This site on the TrmB N-terminal domain-containing transcription regulator from Ignisphaera poses a problem of mixed chemistry. Its helices expose leucine, isoleucine and valine beside a loop phenylalanine, with charged side chains close by. A binder has to cover the oily surface without stranding polar groups away from water.

Target sequence: MSQQQDLVLKIVELLKYLEVLEGDEKTSHTLDELSKRWGVDADRARGILRKLRREGFVRRTRSGRYKLTLAAKVLIRIYKRVKR

The binder is a 122-residue nanobody, starting from: EVQLVESGGGVVQPGGSLRLSCAASGFAISSKAMYWYRQAAGIERELIASIYNSGLTIYVDSVKGRFTISRDNSENTMYLQMNSLRAEDTGLYYCASLDEESDSDDITPLYWGQGTLVTVSS

Folding the sequences together gives this model.
């Protein structure tokens, strides 16, 4: 299995969580808000956020809220163009 | 201080090949998502290829299968190998990096250099 195939599968799983946030550029979110929007409990939301932060797709603000990075916005834009 | 310097552009016939370089300073290229954009005359810069922290590469359909993005961490340099070039590939090519500290919701405020010109002409 190629390294790119593994990376694609991993990123595709994360993209669904990122796409939920696309319409909220500049909008930061609390853990509770993300938990609700993703339909998962707080522990699961924390795990998703850890992965998203590690890849550079989400940043935690000084007030403890979460925002999409520019890297995430670019990825979503590319993915939507490919998917269409 | 982030700086990006593109090179390797030139004049080439259709079907030809070129390799562009993007020398980076002020950060390690493996630590950030990196991008190639191009701009044809009278058109906005368009994203054509990306490489992410994990090494994932993604291309727009118009270059997929013809262009390959890569990086050399020891030289802190990203590359774009362009094969099977076409007249519509003519334009100014820019590399770009993300600024993760930015609060902008505009995806265009990236660092980039002066660009390197690629002309595909018979």
């Amino acid at each position: 299995m190629s390294q790119q195939q593994d990376l694609v599968l991993k990123i595709v799983e994360l993209l669904k969580y990122l796409e939920v946030l696309e319409g909220d550029e500049k909008t930061s979110h609390t853990l509770d808000e993300l938990s609700k929007r993703w339909g998962v409990d707080a522990d699961r939301a924390r795990g998703i956020l850890r992965k998203l932060r590690r890849e550079g797709f989400v940043r935690r603000t000084r007030s403890g809220r979460y925002k999409l990075t520019l890297a995430a916005k670019v990825l979503i834009r590319i993915y939507k163009r490919v998917k269409r | 201080e982030v700086q990006l310097v593109e090179s390797g552009g030139g004049v080439v016939q259709p079907g030809g090949s070129l390799r562009l370089s993007c020398a980076a300073s002020g950060f390690a290229i493996s630590s950030k998502a990196m991008y190639w954009y191009r701009q044809a005359a009278g058109i906005e810069r368009e994203l054509i290829a990306s490489i992410y922290n994990s090494g994932l590469t993604i291309y727009v359909d118009s270059v997929k299968g013809r262009f390959t993005i890569s990086r050399d961490n020891s030289e802190n340099t990203m590359y774009l190998q362009m094969n099977s070039l076409r007249a519509e590939d003519t334009g100014l090519y820019y590399c770009a990096s993300l600024d993760e500290e930015s609060d902008s919701d505009d995806i265009t405020p990236l660092y980039w250099g002066q660009g390197t010109l690629v002309t595909v002409s018979s």

Numbering runs sequentially along each chain, with no antibody scheme. Every structure here, and every gain, loss or tie, is computed rather than measured.

## Trial 1: position 100

The replacement is glutamate 100 to alanine in the binder's CDR3 loop, where the backbone hydrogen-bonds to target Arg59. Predicted consequence: weakened binding. The variant has no reliable placement, and the starting design remains the current lead. Alanine could make the same backbone bond, so that contact does not explain the loss.

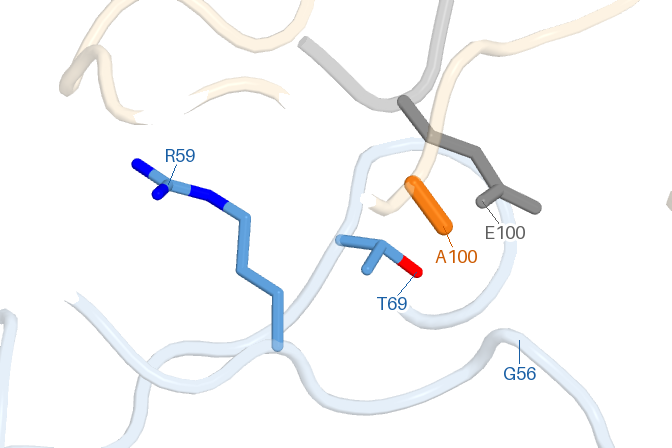
Glutamate 100 to alanine near target Gly56, Arg59 and Thr69, with the old side chain gray, the new one orange and target residues blue. Each close-up shows one of several predicted models, with close polar atoms joined by dashes; the description keeps to bonds found in a majority of the models.

## Trial 2: positions 53 and 106

Consider asparagine 53 to arginine in CDR2 with aspartate 106 to tyrosine in CDR3. Asn53 grazes target Arg54, Glu55 and Gly56, and Asp106 brushes target Leu70. The pair hurts predicted binding and is dropped. No dependable complex emerges. Both new side chains are larger and may crowd the interface, but their effects cannot be separated.

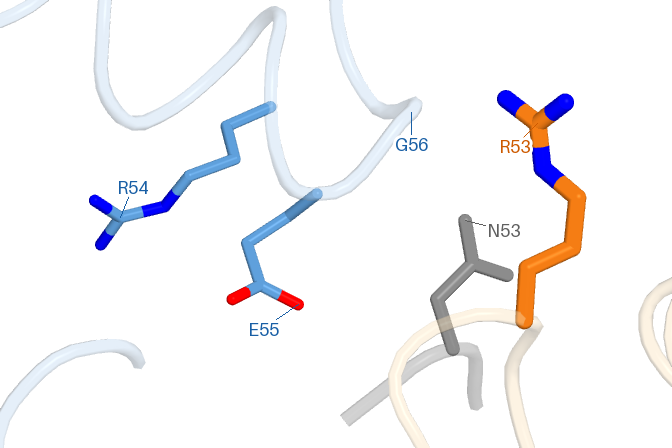
Asparagine 53 to arginine beside target Arg54, Glu55 and Gly56.

## Trial 3: positions 100 and 103

Glutamate 100 to aspartate comes with aspartate 103 to asparagine, both in CDR3. Glu100 has its backbone bond to target Arg59, while Asp103 just reaches target Lys67. Together they weaken modelled binding and are set aside. The docking is uncertain, and either the shorter reach or the lost charge could be responsible.

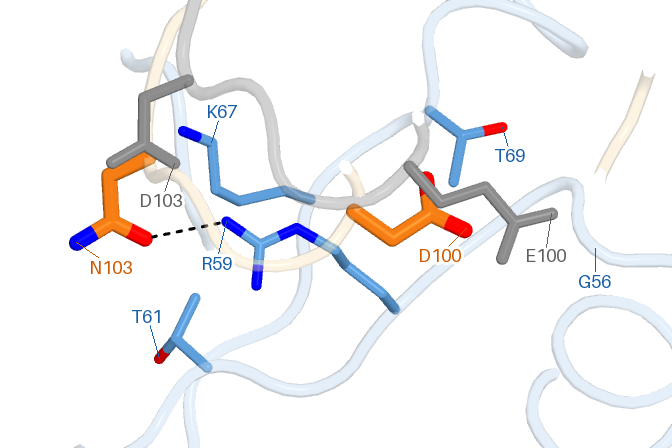
Glutamate 100 to aspartate and aspartate 103 to asparagine near target Arg59, Lys67 and Thr69.

## Trial 4: position 54

Serine 54 to glycine alters a CDR2 residue lightly touching target Leu7 and Glu55. Versus the current lead, the variant is predicted to bind better, and it takes over.

The Gly54 backbone now hydrogen-bonds to target Glu55, perhaps because glycine's flexibility lets the loop settle closer. Binder Leu56 trades target Val8 for Phe57, and binder Glu100 loses its bond to target Arg59.

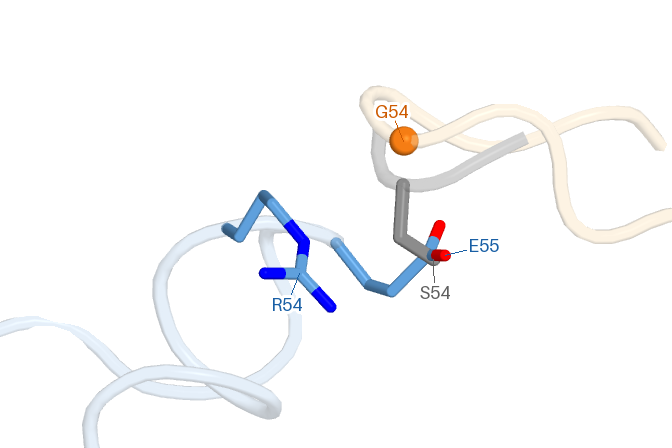
Serine 54 to glycine near target Arg54 and Glu55, with the old binder laid onto the new pose.

## Trial 5: position 56

Under evaluation is leucine 56 to tryptophan in CDR2, where leucine rests against target Phe57 and bonds through its backbone to Glu55. The result is a looser predicted binder, so leucine stays. Trp56 keeps both contacts and adds packing against target Ile11, Leu14 and Glu55. The contacts do not explain the loss, though fitting the large ring may carry a cost.

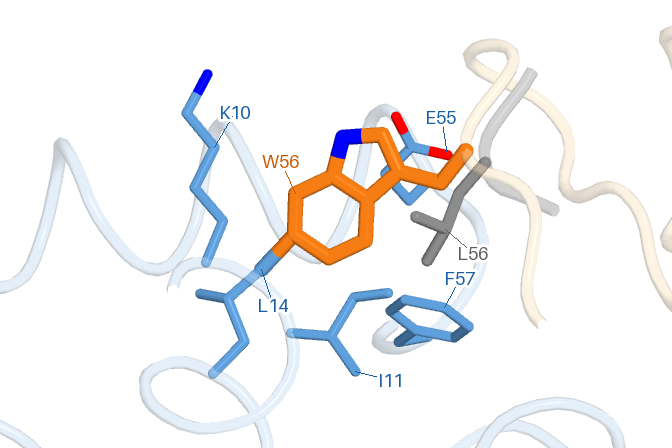
Leucine 56 to tryptophan among target Ile11, Leu14, Glu55 and Phe57.

## Trial 6: position 98

Leucine 98 to methionine changes a CDR3 residue lying against target Leu70 and Ala71. Computed consequence: roughly preserved binding, and the current lead keeps leucine. Met98 holds target Leu70 and exchanges Ala71 for Val74, suggesting that a similarly sized nonpolar chain can do the same job.

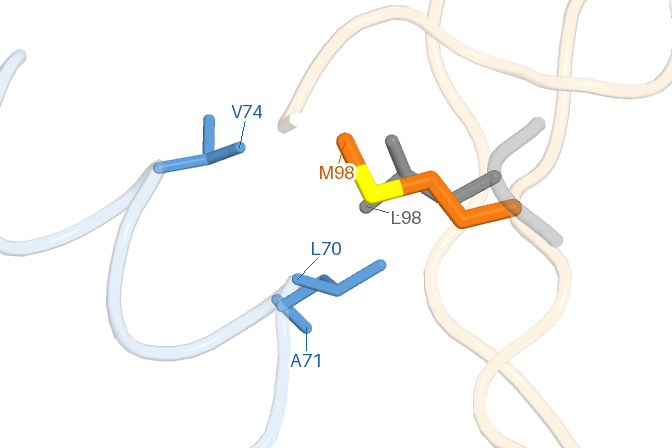
Leucine 98 to methionine beside target Leu70, Ala71 and Val74.

## Trial 7: position 98

Next is leucine 98 to aspartate, at the same contact with target Leu70 and Ala71. It hurts predicted binding severely and is discarded. No convincing bound arrangement remains. A short carboxylate probably pays heavily to shed water against this oily patch, which leucine and methionine can both cover.

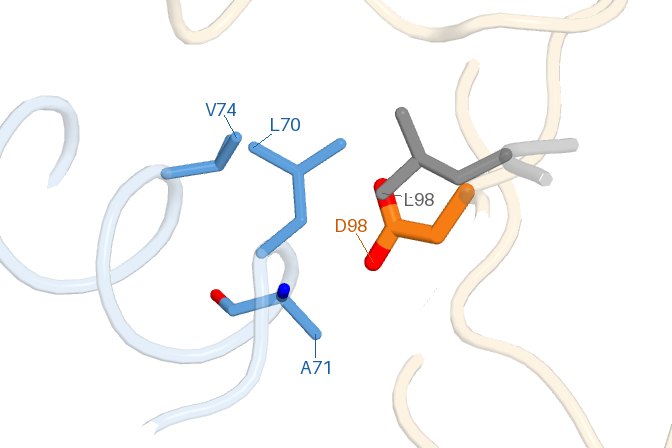
Leucine 98 to aspartate beside target Leu70, Ala71 and Val74.

## Trial 8: positions 100 and 107

Glutamate 100 to histidine accompanies isoleucine 107 to tryptophan in CDR3. In the current lead, Glu100 lies against target Thr69 and Leu70 and hydrogen-bonds to the backbone of Leu70 and Ala71. Ile107 contacts target Lys73, Val74 and Arg77.

The pair greatly weakens computed binding and is not kept. The binder cannot be placed with confidence. Lost carboxylate bonds, excess tryptophan bulk or both may be the cause.

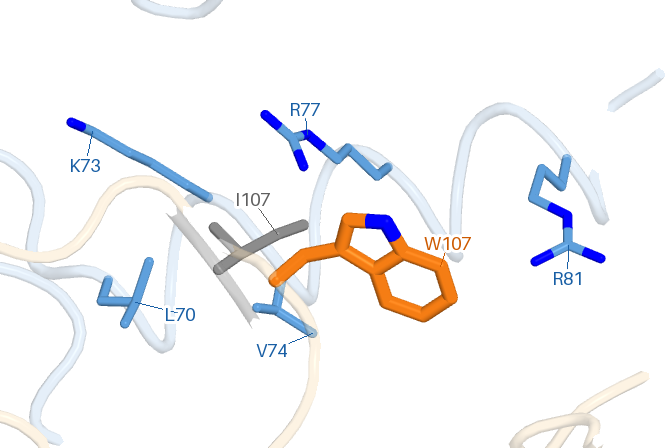
Isoleucine 107 to tryptophan near target Lys73, Val74, Arg77 and Arg81.

## Trial 9: position 52

Tyrosine 52 to isoleucine replaces a CDR2 ring that meets target Phe57, Ala71 and Leu75. Versus the current lead, the variant is expected to bind far worse, so tyrosine stays. Its contacts are unresolved. A branched aliphatic chain may be a poor substitute for a flat ring against Phe57.

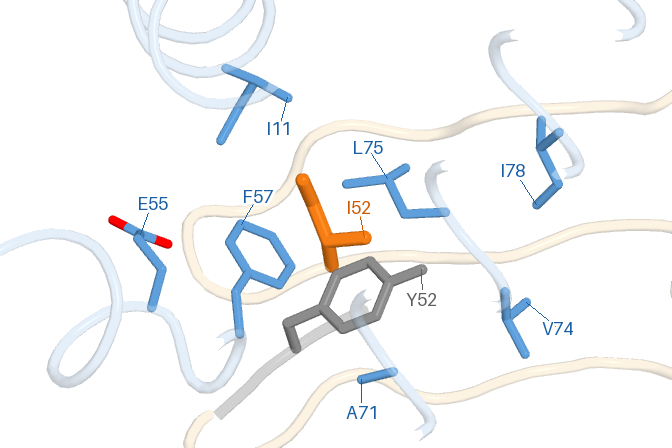
Tyrosine 52 to isoleucine near target Phe57, Ala71, Val74 and Leu75.

## Trial 10: position 52

This trial evaluates tyrosine 52 to threonine, again opposite target Phe57, Ala71 and Leu75. The resulting binder is predicted to be much looser and is dropped. No trustworthy pose appears. Threonine offers a hydroxyl but probably lacks the ring's reach and packing surface.

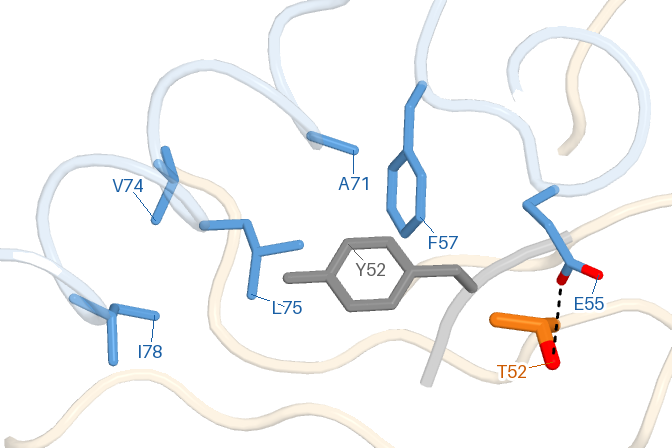
Tyrosine 52 to threonine near target Phe57, Ala71, Val74 and Leu75.

## Trial 11: position 107

Isoleucine 107 to leucine reshapes the side chain touching target Lys73, Val74 and Arg77. Predicted consequence: strengthened binding, and Leu107 joins Gly54 in the current lead.

Leucine touches the same residues, while binder Asp105 loses a salt bridge to target Lys73, so the contacts alone do not explain the gain. Branching farther from the backbone may better fit the valine and the hydrocarbon stems of lysine and arginine.

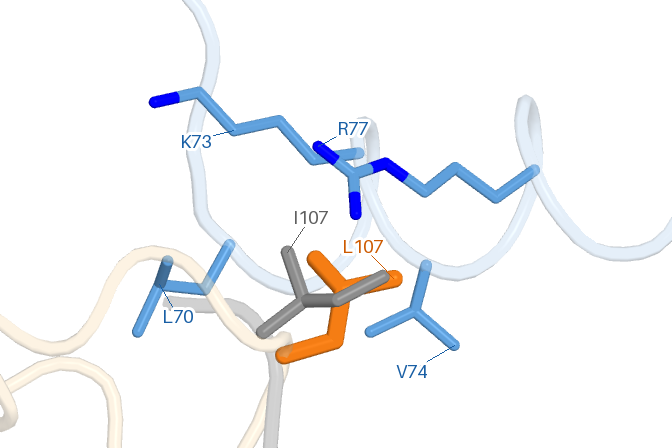
Isoleucine 107 to leucine against target Leu70, Lys73, Val74 and Arg77.

## Trial 12: position 35

Take tyrosine 35 to glycine in CDR1, where the ring only skims target Ala71 and Val74. It hurts modelled binding, and tyrosine is retained. Gly35 makes no lasting target contact, and the binder sits differently. The ring may help orient the binding face despite its light contact.

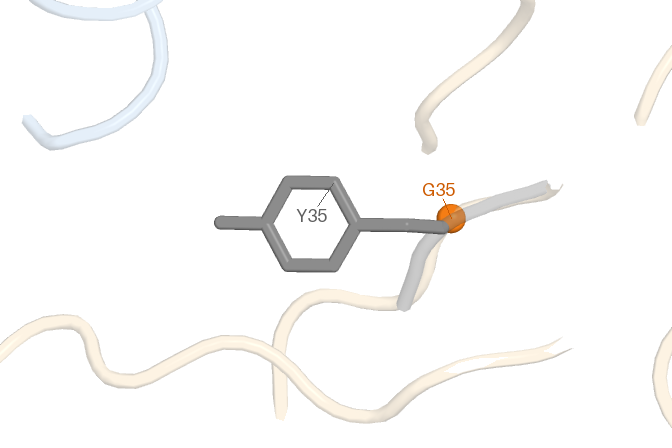
Tyrosine 35 to glycine, with the old binder laid onto the new pose and no target residue close enough to draw.

## Trial 13: position 52

Tyrosine 52 to tryptophan enlarges a ring whose packing partner is now target Phe57. The replacement sharply weakens predicted binding and is rejected. No clear docking results. Aromatic character alone seems insufficient, perhaps because the fused rings need too much room.

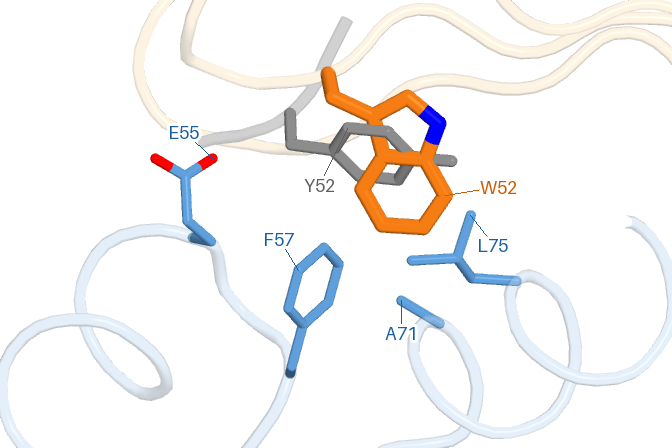
Tyrosine 52 to tryptophan near target Glu55, Phe57, Ala71 and Leu75.

## Trial 14: positions 53 and 100

Asparagine 53 to histidine is paired with glutamate 100 to leucine. Asn53 now rests on target Glu55 and Gly56, with a backbone-to-backbone hydrogen bond to Glu55. Glu100 still contacts target Thr69 and Leu70 and bonds to the Leu70 and Ala71 backbone.

Versus the current lead, computed binding is far worse, and neither replacement is kept. The bound geometry is uncertain. Leucine cannot supply glutamate's side-chain hydrogen bonds, a plausible cause, although His53 may contribute.

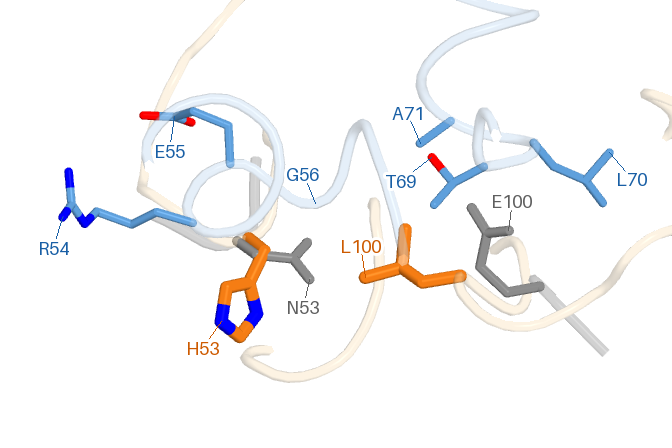
Asparagine 53 to histidine and glutamate 100 to leucine near target Glu55, Gly56, Thr69, Leu70 and Ala71.

## Trial 15: position 58

Here the replacement is isoleucine 58 to valine, at a CDR2 contact with target Ile11 and Leu75. The variant is predicted to bind about as tightly as the current lead, which keeps isoleucine. Valine reaches both partners, so the extra carbon appears dispensable.

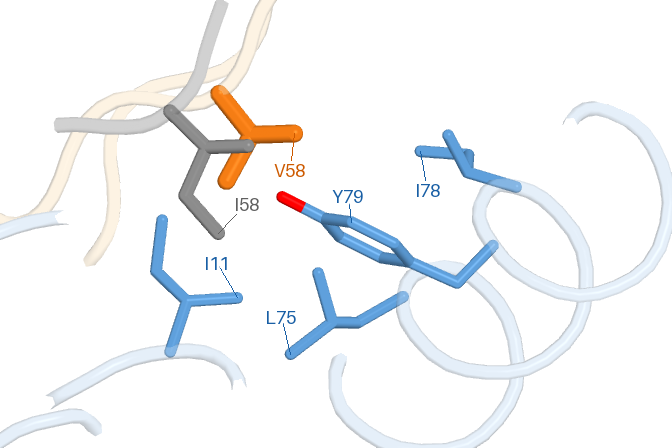
Isoleucine 58 to valine near target Ile11, Leu75, Ile78 and Tyr79.

## Trial 16: position 56

Leucine 56 to arginine changes a residue now nestled against target Leu7, Ile11, Glu55 and Phe57, with its backbone bonded to Glu55. Expected consequence: greatly weakened binding, so leucine remains. The variant finds no reliable pose. Placing a charge among nonpolar residues probably costs more than any attraction to Glu55 repays.

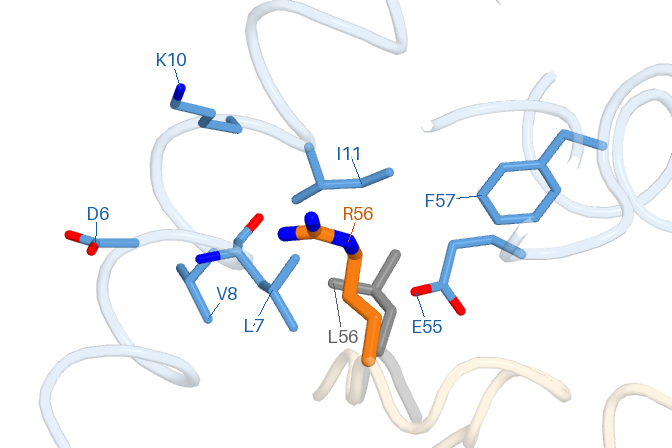
Leucine 56 to arginine near target Leu7, Ile11, Glu55 and Phe57, with the variant laid onto the earlier design's pose.

## Trial 17: positions 52 and 110

Consider tyrosine 52 to histidine with leucine 110 to histidine. Tyr52 leans on target Phe57, while Leu110 in CDR3 has no persistent target contact. The pair helps predicted binding, and both enter the current lead.

His52 keeps the Phe57 contact, His110 grazes target Leu70, and binder Leu56 loses its packing against target Leu7. A compact flat ring at position 52 may fit where isoleucine, threonine and tryptophan do not, but neither histidine can be credited alone.

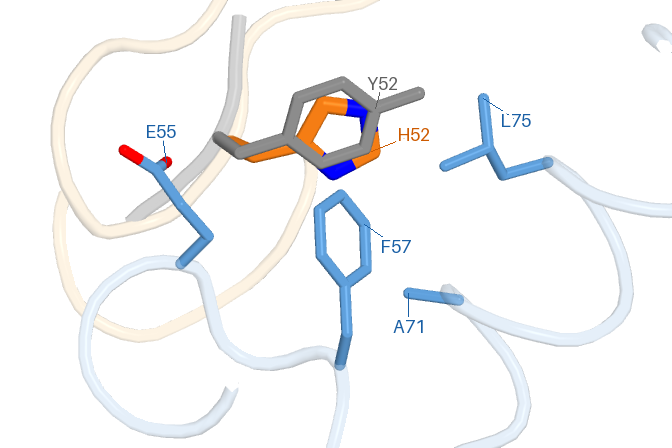
Tyrosine 52 to histidine near target Glu55, Phe57, Ala71 and Leu75.

## The resulting design

The best design of the series is: EVQLVESGGGVVQPGGSLRLSCAASGFAISSKAMYWYRQAAGIERELIASIHNGGLTIYVDSVKGRFTISRDNSENTMYLQMNSLRAEDTGLYYCASLDEESDSDDLTPHYWGQGTLVTVSS

It carries serine 54 to glycine, isoleucine 107 to leucine, tyrosine 52 to histidine and leucine 110 to histidine. Its predicted binding is far better than that of the start, with moderate confidence in the modelled interface.

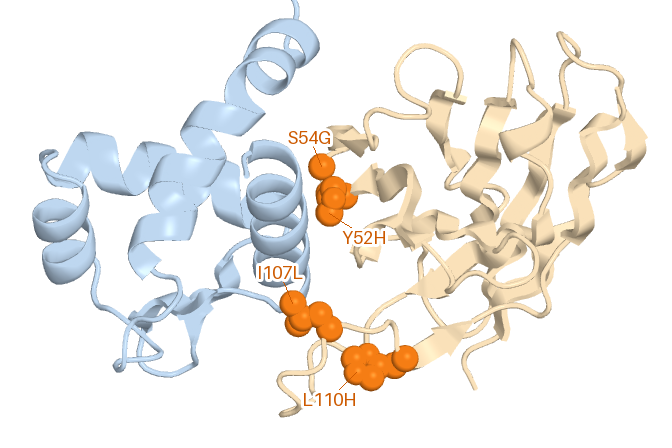
The whole final complex, with the target pale blue, the binder pale orange and side chains that differ from the start as orange spheres.

## What the target wants

The predictions favor medium-sized nonpolar side chains over the helices. Binder Leu98 covers target Leu70, with methionine about as good, and binder Ile58 meets target Ile11 and Leu75, with valine about as good. At binder position 107, leucine is preferred to isoleucine against target Lys73, Val74 and Arg77. Binder Tyr35 rests on target Val74 and is worth keeping. Framework Leu47 covers target Ile78 but is untested.

Around target Phe57, the predictions favor leucine at binder position 56 and a single ring, histidine or tyrosine, at 52. Polar anchoring comes from the backbone of binder residues 53 to 56 bonding to target Glu55, with glycine preferred to serine at 54, and from binder Glu100 bonding to the backbone of target Leu70 and Ala71. Every variant lacking that glutamate fares worse, though only alanine is tested alone.

The binder replacements to avoid, by these predictions, are charges on the oily contacts (Asp98, Arg56), oversized rings (Trp52, Trp56), and removal of the rings at positions 35 and 52.